# Refining a minibinder against a bacterial DUF4143 protein

The target is a bacterial DUF4143 domain-containing protein, or possibly one domain of it.

Target sequence: MISKANRYDIKGRKYVGANLKYYFSDIGLRNARLNFRQQEPTHIMENIVYNELLVRGYNVDVGIVDVFAKNGEGKRVHKQLEVDFVVNQGSQRYYIQVAYDMISEEKQTQELNSFRNIPDSFKKIVIVNGTKKPWRNEEGFVIMGMKYFLLNADSLEF

The binder is a 79-residue minibinder.

Starting sequence: QHRHRRRSSDSLSKDPSKYFKLLLYALFELFSKLIDHDDHGPSSDDDDDFDDDSSYSAAAFIMAILQAFQYFRRRRRRQ

Structure prediction before any mutation:
């Protein structure tokens, strides 16, 4: 069975039917075989986090954040940023980015820029490779290692 | 005053998913180290002992473990 993660428009607070993401949740070997040579650590890490969230009983969607900006020609353009997971359980909502590395400023900007454009104050969490315990950066985002996330069922409640 | 029972060694039977998660993380760490060290040098035509296959084997193994974990949890719920 392949699990489908719906796309959710965070600012519009509605589901969008286009461009569904698929994560393996049972026997997804077919997709793994088709894309085996293109497996990247980031994609594997995202799938690990996705499956753990499902096992914990969360509702999990892929987030879209619409941003309007001007290009170099002064034209207004519509830009869509992605949030890896919009996680819901009861009245709780968490936004999660999975970042295999956060070494370069470009990577940090890409991963955090979606969060900076979310107009609500629900918890924003970056799961990084490694073992780091949860901590909050200057913007109030929670950063934690994937090992800690996996081994601590209440890690999102930091 | 407190009784310290020797029960901690049996925690394995109480939380089998913990060991699965530890194995999963260890395999992912091994995978990421293999990818980071494999700068994808020139491929050898007939040498199968190069480490290129070990990186793909680790990825396939991780995916198989993920699939097995979800499959077993689904079947047990349906009983």
């Amino acid at each position: 069975m392949i699990s489908k993660a719906n796309r959710y428009d965070i600012k519009g607070r509605k589901y969008v039917g286009a461009n569904l993401k698929y994560y393996f949740s049972d026997i997804g070997l077919r997709n793994a075989r088709l894309n085996f040579r293109q497996q990247e650590p980031t994609h594997i890490m995202e799938n690990i986090v996705y499956n753990e969230l499902l096992v914990r009983g969360y509702n999990v969607d892929v987030g879209i954040v619409d941003v309007f900006a001007k290009n170099g020609e002064g034209k207004r353009v519509h830009k869509q940023l992605e949030v890896d997971f919009v996680v819901n359980q009861g009245s709780q909502r968490y936004y999660i980015q999975v970042a295999y590395d956060m070494i370069s400023e470009e990577k940090q900007t890409q991963e955090l820029n979606s969060f900076r454009n979310i107009p609500d104050s629900f918890k924003k969490i970056v799961i990084v490779n490694g073992t780091k315990k949860p901590w909050r950066n200057e913007e109030g985002f929670v950063i934690m290692g994937m090992k800690y996330f996996l081994l601590n069922a209440d890690s999102l409640e930091f | 005053q407190h009784r310290h029972r020797r029960r901690s060694s049996d925690s394995l039977s109480k939380d089998p998913s913990k060991y699965f998660k530890l194995l999963l993380y260890a395999l992912f760490e091994l995978f990421s180290k293999l990818i980071d060290h494999d700068d994808h040098g020139p491929s050898s035509d007939d040498d199968d002992d190069f480490d290129d296959d070990s990186s793909y084997s680790a990825a396939a193994f991780i995916m198989a473990i993920l699939q097995a974990f979800q499959y077993f949890r689904r079947r047990r719920r349906r009983q």

The site spans target helices and loops, with nonpolar residues such as Ile44, Ile48 and Met146 and polar ones such as Asn51 and Glu52. The binder meets it with helices 2 and 3. All structures and binding effects here are predicted from computer models, not measured.

Each step makes several replacements in the baseline, the best binder so far, so their individual effects can only be inferred.

## Step 1

We need a binder at least as good as the baseline. Does the Y25E, E29L, Y56V, Q70W variant clear that bar?

Prediction: No, it falls far short, with no reliable binding pose. In the baseline, binder Tyr25 rests against target Met146 and Lys147, and binder Gln70 hydrogen-bonds to target Asn51. Trading a broad ring for a charge, or a slim amide for bulky tryptophan, could disrupt these contacts.

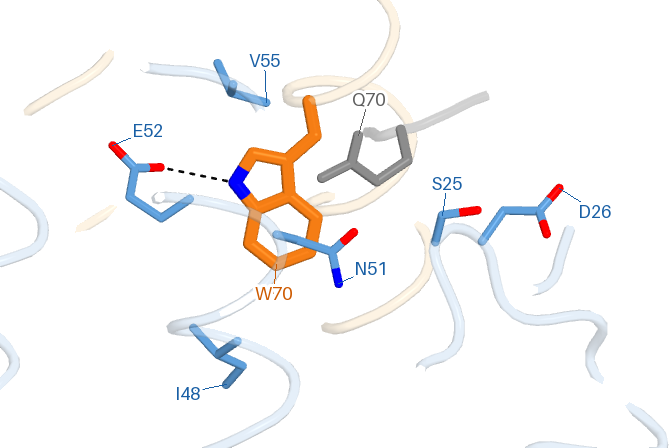
Q70W near target Ile48, Asn51 and Glu52, with the old side chain gray, the new one orange and target residues blue. These views use one predicted model apiece and draw its polar contacts as dashes; some don't hold up in repeat predictions, and the text doesn't count them.

## Step 2

Determine whether binding rises after Q67S, Y71H and R74L.

Prediction: No, it stays about flat, and the baseline stands. The pose shifts, and binder position 67 exchanges target Leu29 for Asp26. Binder His71 only grazes the target, while Leu74 settles against target Ser25, Asn51 and Val55. This stretch of helix 3 seems tolerant.

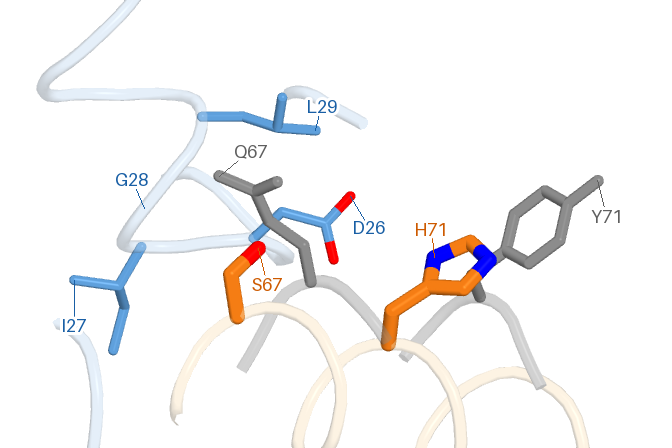
Q67S and Y71H beside target Asp26, Ile27, Gly28 and Leu29.

## Step 3

Is the combination Y25D, F28Y, Q70H and Y71P neutral for binding?

Prediction: No, it is strongly detrimental, and no dependable complex forms. Binder Phe28 normally nestles among target Pro41, Ile44, Met45, Ile48, Tyr100 and Met146, a largely nonpolar pocket that may not accept a hydroxyl. The binder also loses its Tyr25 ring, and proline could distort helix 3.

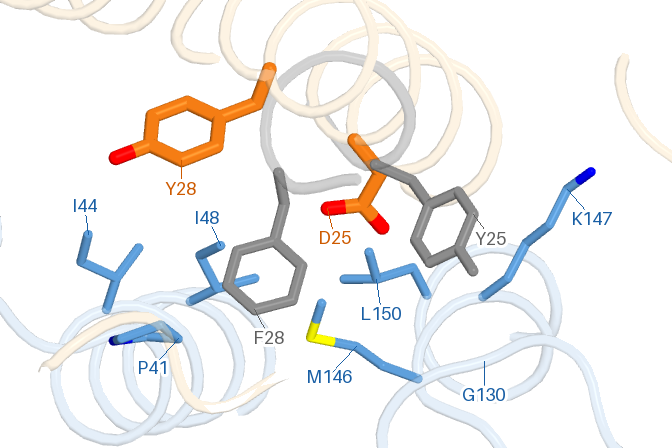
F28Y and Y25D, laid onto the baseline pose, near target Ile44, Ile48 and Met146.

## Step 4

Does the L22W, F28M, F31L, Q70F variant bind less well than the baseline?

Prediction: Yes, far less well, and its placement is uncertain. Binder Phe28 and Phe31 both cover target Pro41 and Ile44 in the baseline. Their replacements remain hydrophobic but lack flat rings, so shape may matter. The added bulk facing target Leu151 and Asn51 is another possible cause.

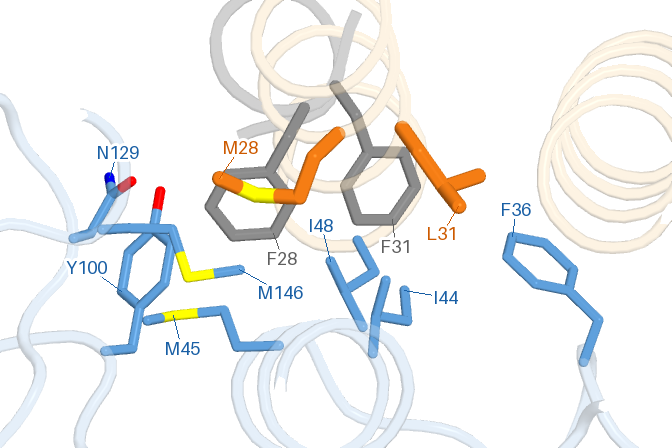
F28M and F31L near target Ile44, Met45 and Tyr100.

## Step 5

Can you check whether F28I, E29D, I62T and Q70D give the target a stronger partner?

Prediction: No, a much weaker one, without a credible pose. Branched isoleucine may fill the pocket of binder Phe28 poorly, and aspartate shortens the side chain that reaches target Asn51. Binder positions 29 and 62 have little or no target contact to lose.

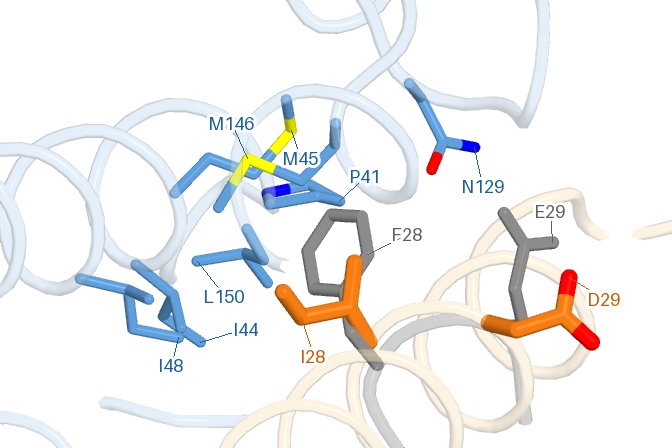
F28I and E29D near target Ile44, Ile48 and Asn129.

## Step 6

Relative to the baseline, would Y25H, D36T, Q70M and R74H raise or lower binding?

Prediction: Lower it sharply, leaving no well-defined pose. Histidine offers target Met146 and Lys147 a smaller, more polar ring than binder Tyr25. The replacements also remove the side chains that hydrogen-bond to target Tyr100 and Asn51, binder Asp36 and Gln70.

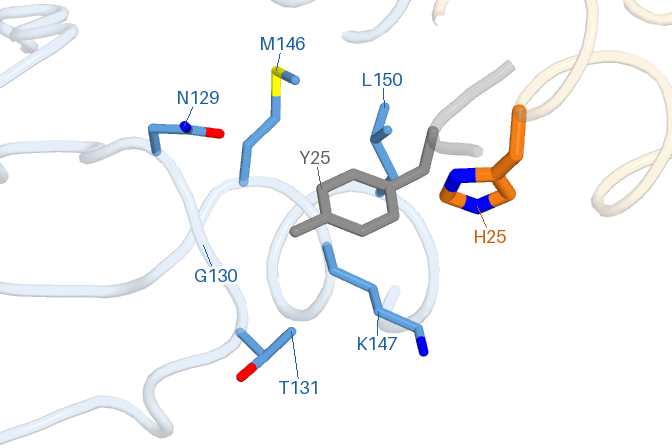
Y25H, laid onto the baseline pose, near target Gly130, Met146 and Lys147.

## Step 7

Does the K21R, S32V, M63L variant at least match the baseline?

Prediction: Yes, and surpasses it, becoming the new baseline. Binder Arg21 keeps lysine's salt bridge to target Glu52 and now also leans against that residue. Binder Val32 adds target Pro41 to serine's contact with Tyr100, while position 63 moves from target Phe24 to Gln39 and Ile44. Fuller nonpolar coverage plausibly helps.

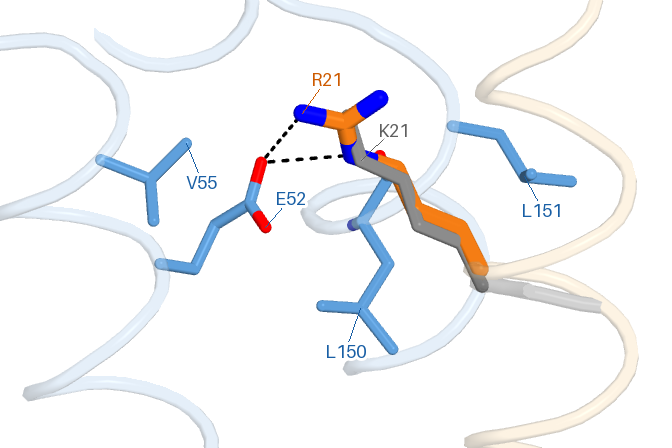
K21R near target Glu52, Val55, Leu150 and Leu151.

## Step 8

Determine whether binding rises after R21E, L24Y and D36P.

Prediction: No, it falls steeply, and the binder finds no convincing position. Reversing the charge of binder Arg21 would turn attraction to target Glu52 into repulsion. Tyrosine may also crowd target Ile48, where binder Leu24 sits, and proline may disturb helix 2.

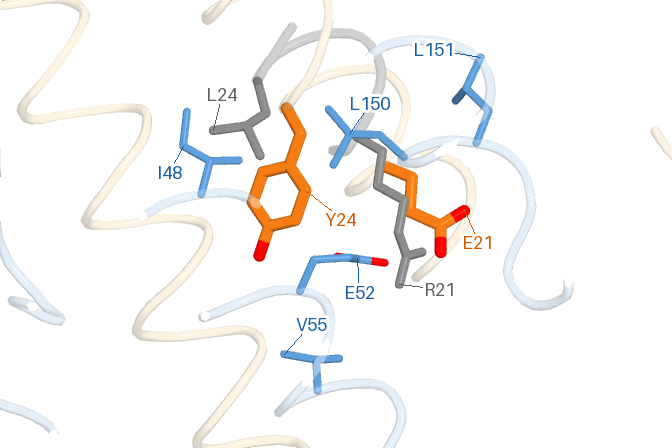
R21E and L24Y near target Ile48, Glu52 and Leu150.

## Step 9

Are Y25E, F28T and A59L together a neutral change?

Prediction: No, they are highly detrimental, with no trustworthy pose. Binder Tyr25 and Phe28 flank target Met146, and both become smaller and more polar, probably stripping cover from the nonpolar surface. Leucine also adds bulk where binder Ala59 meets target Phe36.

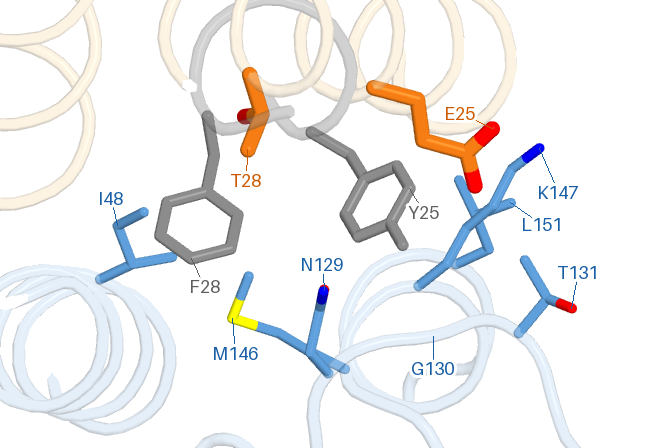
F28T and Y25E, laid onto the baseline pose, near target Ile48, Met146 and Lys147.

## Step 10

Does the L63I, A64K, R77K variant bind less well than the baseline?

Prediction: No, about as well, so the baseline stays. Binder Ile63 keeps target Ile44 and trades Gln39 for Ile27, while binder Lys64 makes no lasting contact. Binder Lys77 retains arginine's hydrogen bond to the target Val55 backbone but loses that to Leu54. Similar chemistry at 63 and 77 seems sufficient.

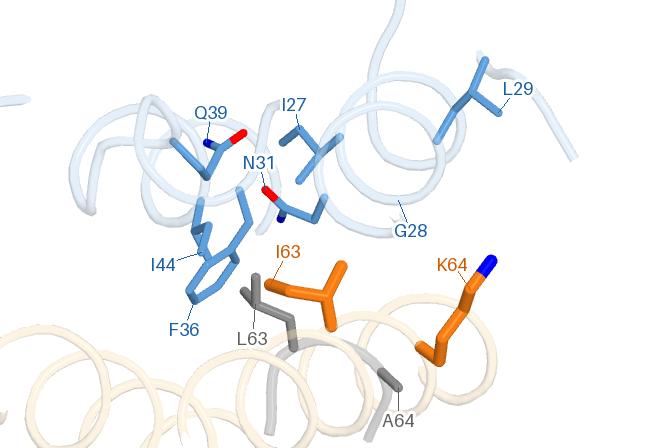
L63I and A64K near target Ile27, Gln39 and Ile44.

## Step 11

Could you check whether L24Q, E29D, A59V and L63Q make a stronger partner?

Prediction: No, a weaker one, whose pose is unresolved. Binder Leu24 and Leu63 lie against target Ile48 and Ile44, respectively. Glutamines would put polar amides on those greasy side chains, a likely cost. Valine may also fit less easily against target Phe36.

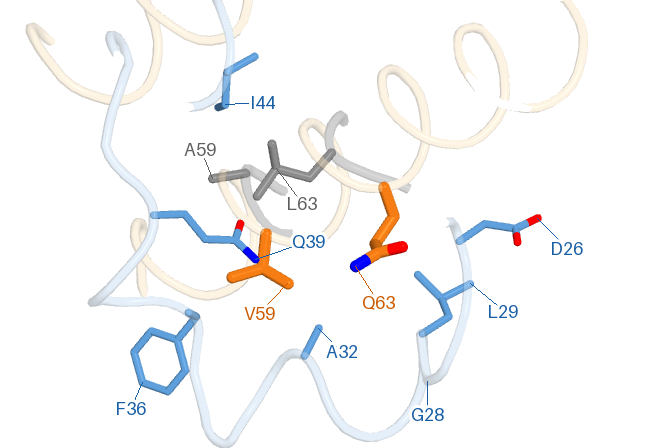
L63Q and A59V near target Phe36, Gln39 and Ile44.

## Step 12

Would Y25F and Q67E be expected to raise or lower binding?

Prediction: Neither; binding likely changes little, and the baseline is kept. Binder Phe25 gives up tyrosine's hydrogen bond to the target Gly130 backbone but still covers Gly130, Met146 and Lys147. Binder Glu67 gains contact with target Phe24. At position 25, the six-membered ring appears to matter more than the hydroxyl.

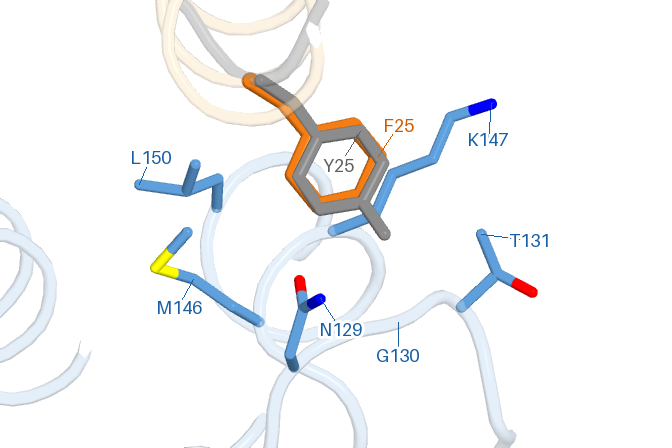
Y25F near target Gly130, Met146 and Lys147.

## Step 13

Is the K18L, F31Y, Y56R, Q70M variant at least as good as the baseline?

Prediction: Yes, it is better, and takes over as the baseline. In a shifted pose, binder Leu18 rests on target Leu151, which lysine only brushed. Binder Tyr31 keeps target Ile44 and hydrogen-bonds to the Gln39 backbone. Binder Met70 extends beyond target Asn51 to Asn47 and Ile48, while position 56 lets go of target Phe36. Q70M also appears in step 6, so that predicted loss may stem from its companions.

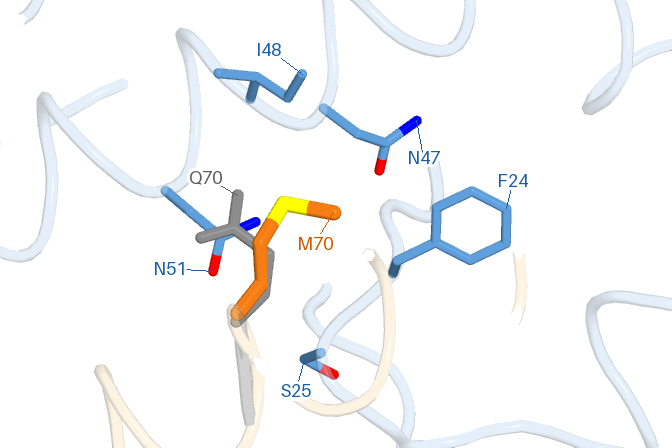
Q70M near target Asn47, Ile48 and Asn51.

## Step 14

Determine whether binding rises after Q1N, L22E, L24I and Q67E.

Prediction: Yes, it rises, and all four carry forward. Binder Ile24 restores a contact with target Ile48 that leucine no longer holds, and binder Tyr25 gains hydrogen bonds to target Asn129 and the Gly130 backbone. Binder Glu22 still touches target Leu151, and Asn1 stays off the interface. Binder Glu67 leaves target Phe24 and merely skims Ser25 through Gly28, so its contacts explain little.

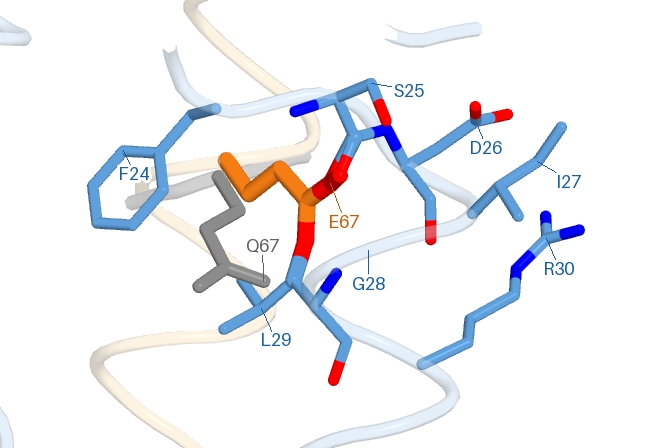
Q67E beside target Phe24, Ser25, Asp26, Ile27 and Gly28.

## Step 15

Is the set Y25M, A59F and E67D neutral for binding?

Prediction: No, it is very detrimental, and the pose shifts. Binder Met25 still touches target Met146, Lys147 and Leu150 but loses tyrosine's hold on Asn129 and Gly130. Binder Asp67 sits near the like charge of target Asp26. Binder Phe59 makes fuller contact with target Phe36 than alanine, yet its bulk may displace the binder.

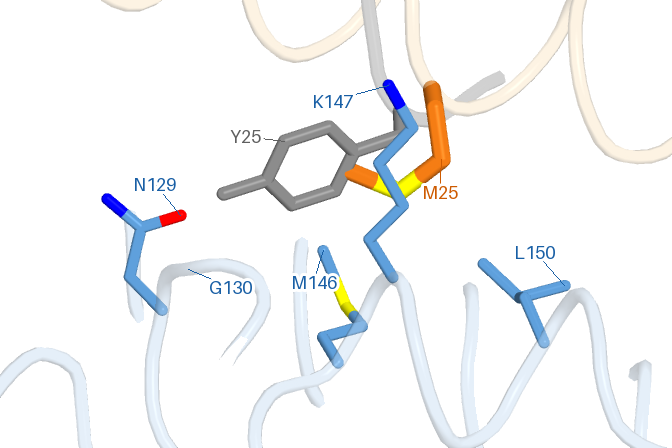
Y25M near target Asn129, Gly130, Met146 and Leu150.

## Step 16

Does the R73L, R77W variant bind less well than the baseline?

Prediction: No, it binds better and becomes the baseline. Binder Leu73 keeps target Val55 but forfeits arginine's bonds to Asn51 and Glu52. Binder Trp77 loses a hydrogen bond to the target Leu54 backbone and hardly reaches Val55. These losses do not explain the gain, which may arise elsewhere: binder Leu66 now meets target Ile48, binder Arg74 engages target Phe24 and Asn51, and binder Arg21 no longer sits close to positively charged target Arg56.

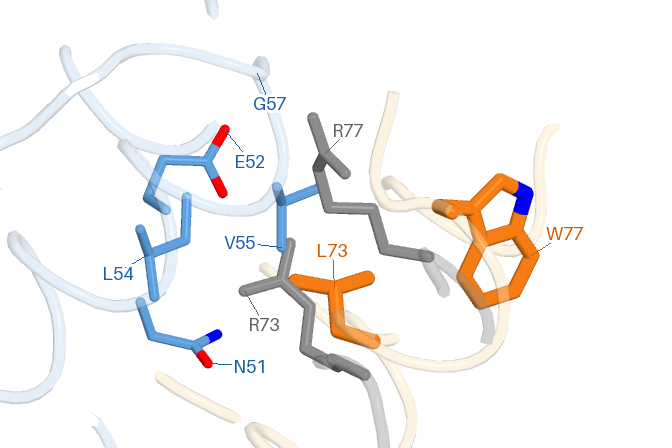
R73L and R77W near target Asn51, Glu52, Leu54 and Val55.

## What the target wants

The best design combines steps 7, 13, 14 and 16. It is predicted to bind far better than the starting design, with a confidently modelled interface.

Final sequence: NHRHRRRSSDSLSKDPSLYFRELIYALFELYVKLIDHDDHGPSSDDDDDFDDDSSRSAAAFILAILEAFMYFLRRRWRQ

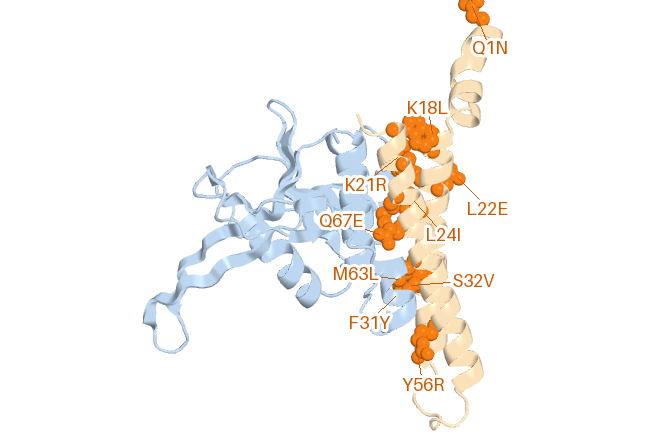
The final complex, with the target pale blue, the binder pale orange and side chains that differ from the start as orange spheres.

On binder helix 2, the predictions favor phenylalanine at 28 in the pocket around target Ile44, Ile48 and Met146, and tyrosine or phenylalanine at 25. They also favor a positive charge at 21 facing target Glu52, an aromatic ring at 31, and aliphatic side chains at 18, 24 and 32.

On binder helix 3, they favor a small residue at 59, leucine or isoleucine at 63, and methionine at 70 reaching target Ile48. Leucine suits 73, against target Val55. Glutamate at 67 hydrogen-bonds to the target backbone from Asp26 to Gly28 in the final model, despite the nearby negative charge.

The predictions disfavor replacing binder Phe28, removing the six-membered ring at 25, an acid at 21, glutamine at 24 or 63, bulk at 59 and prolines within the helices. Each of these is tested only alongside other replacements, so the recurring patterns at 25 and 28 carry the most weight.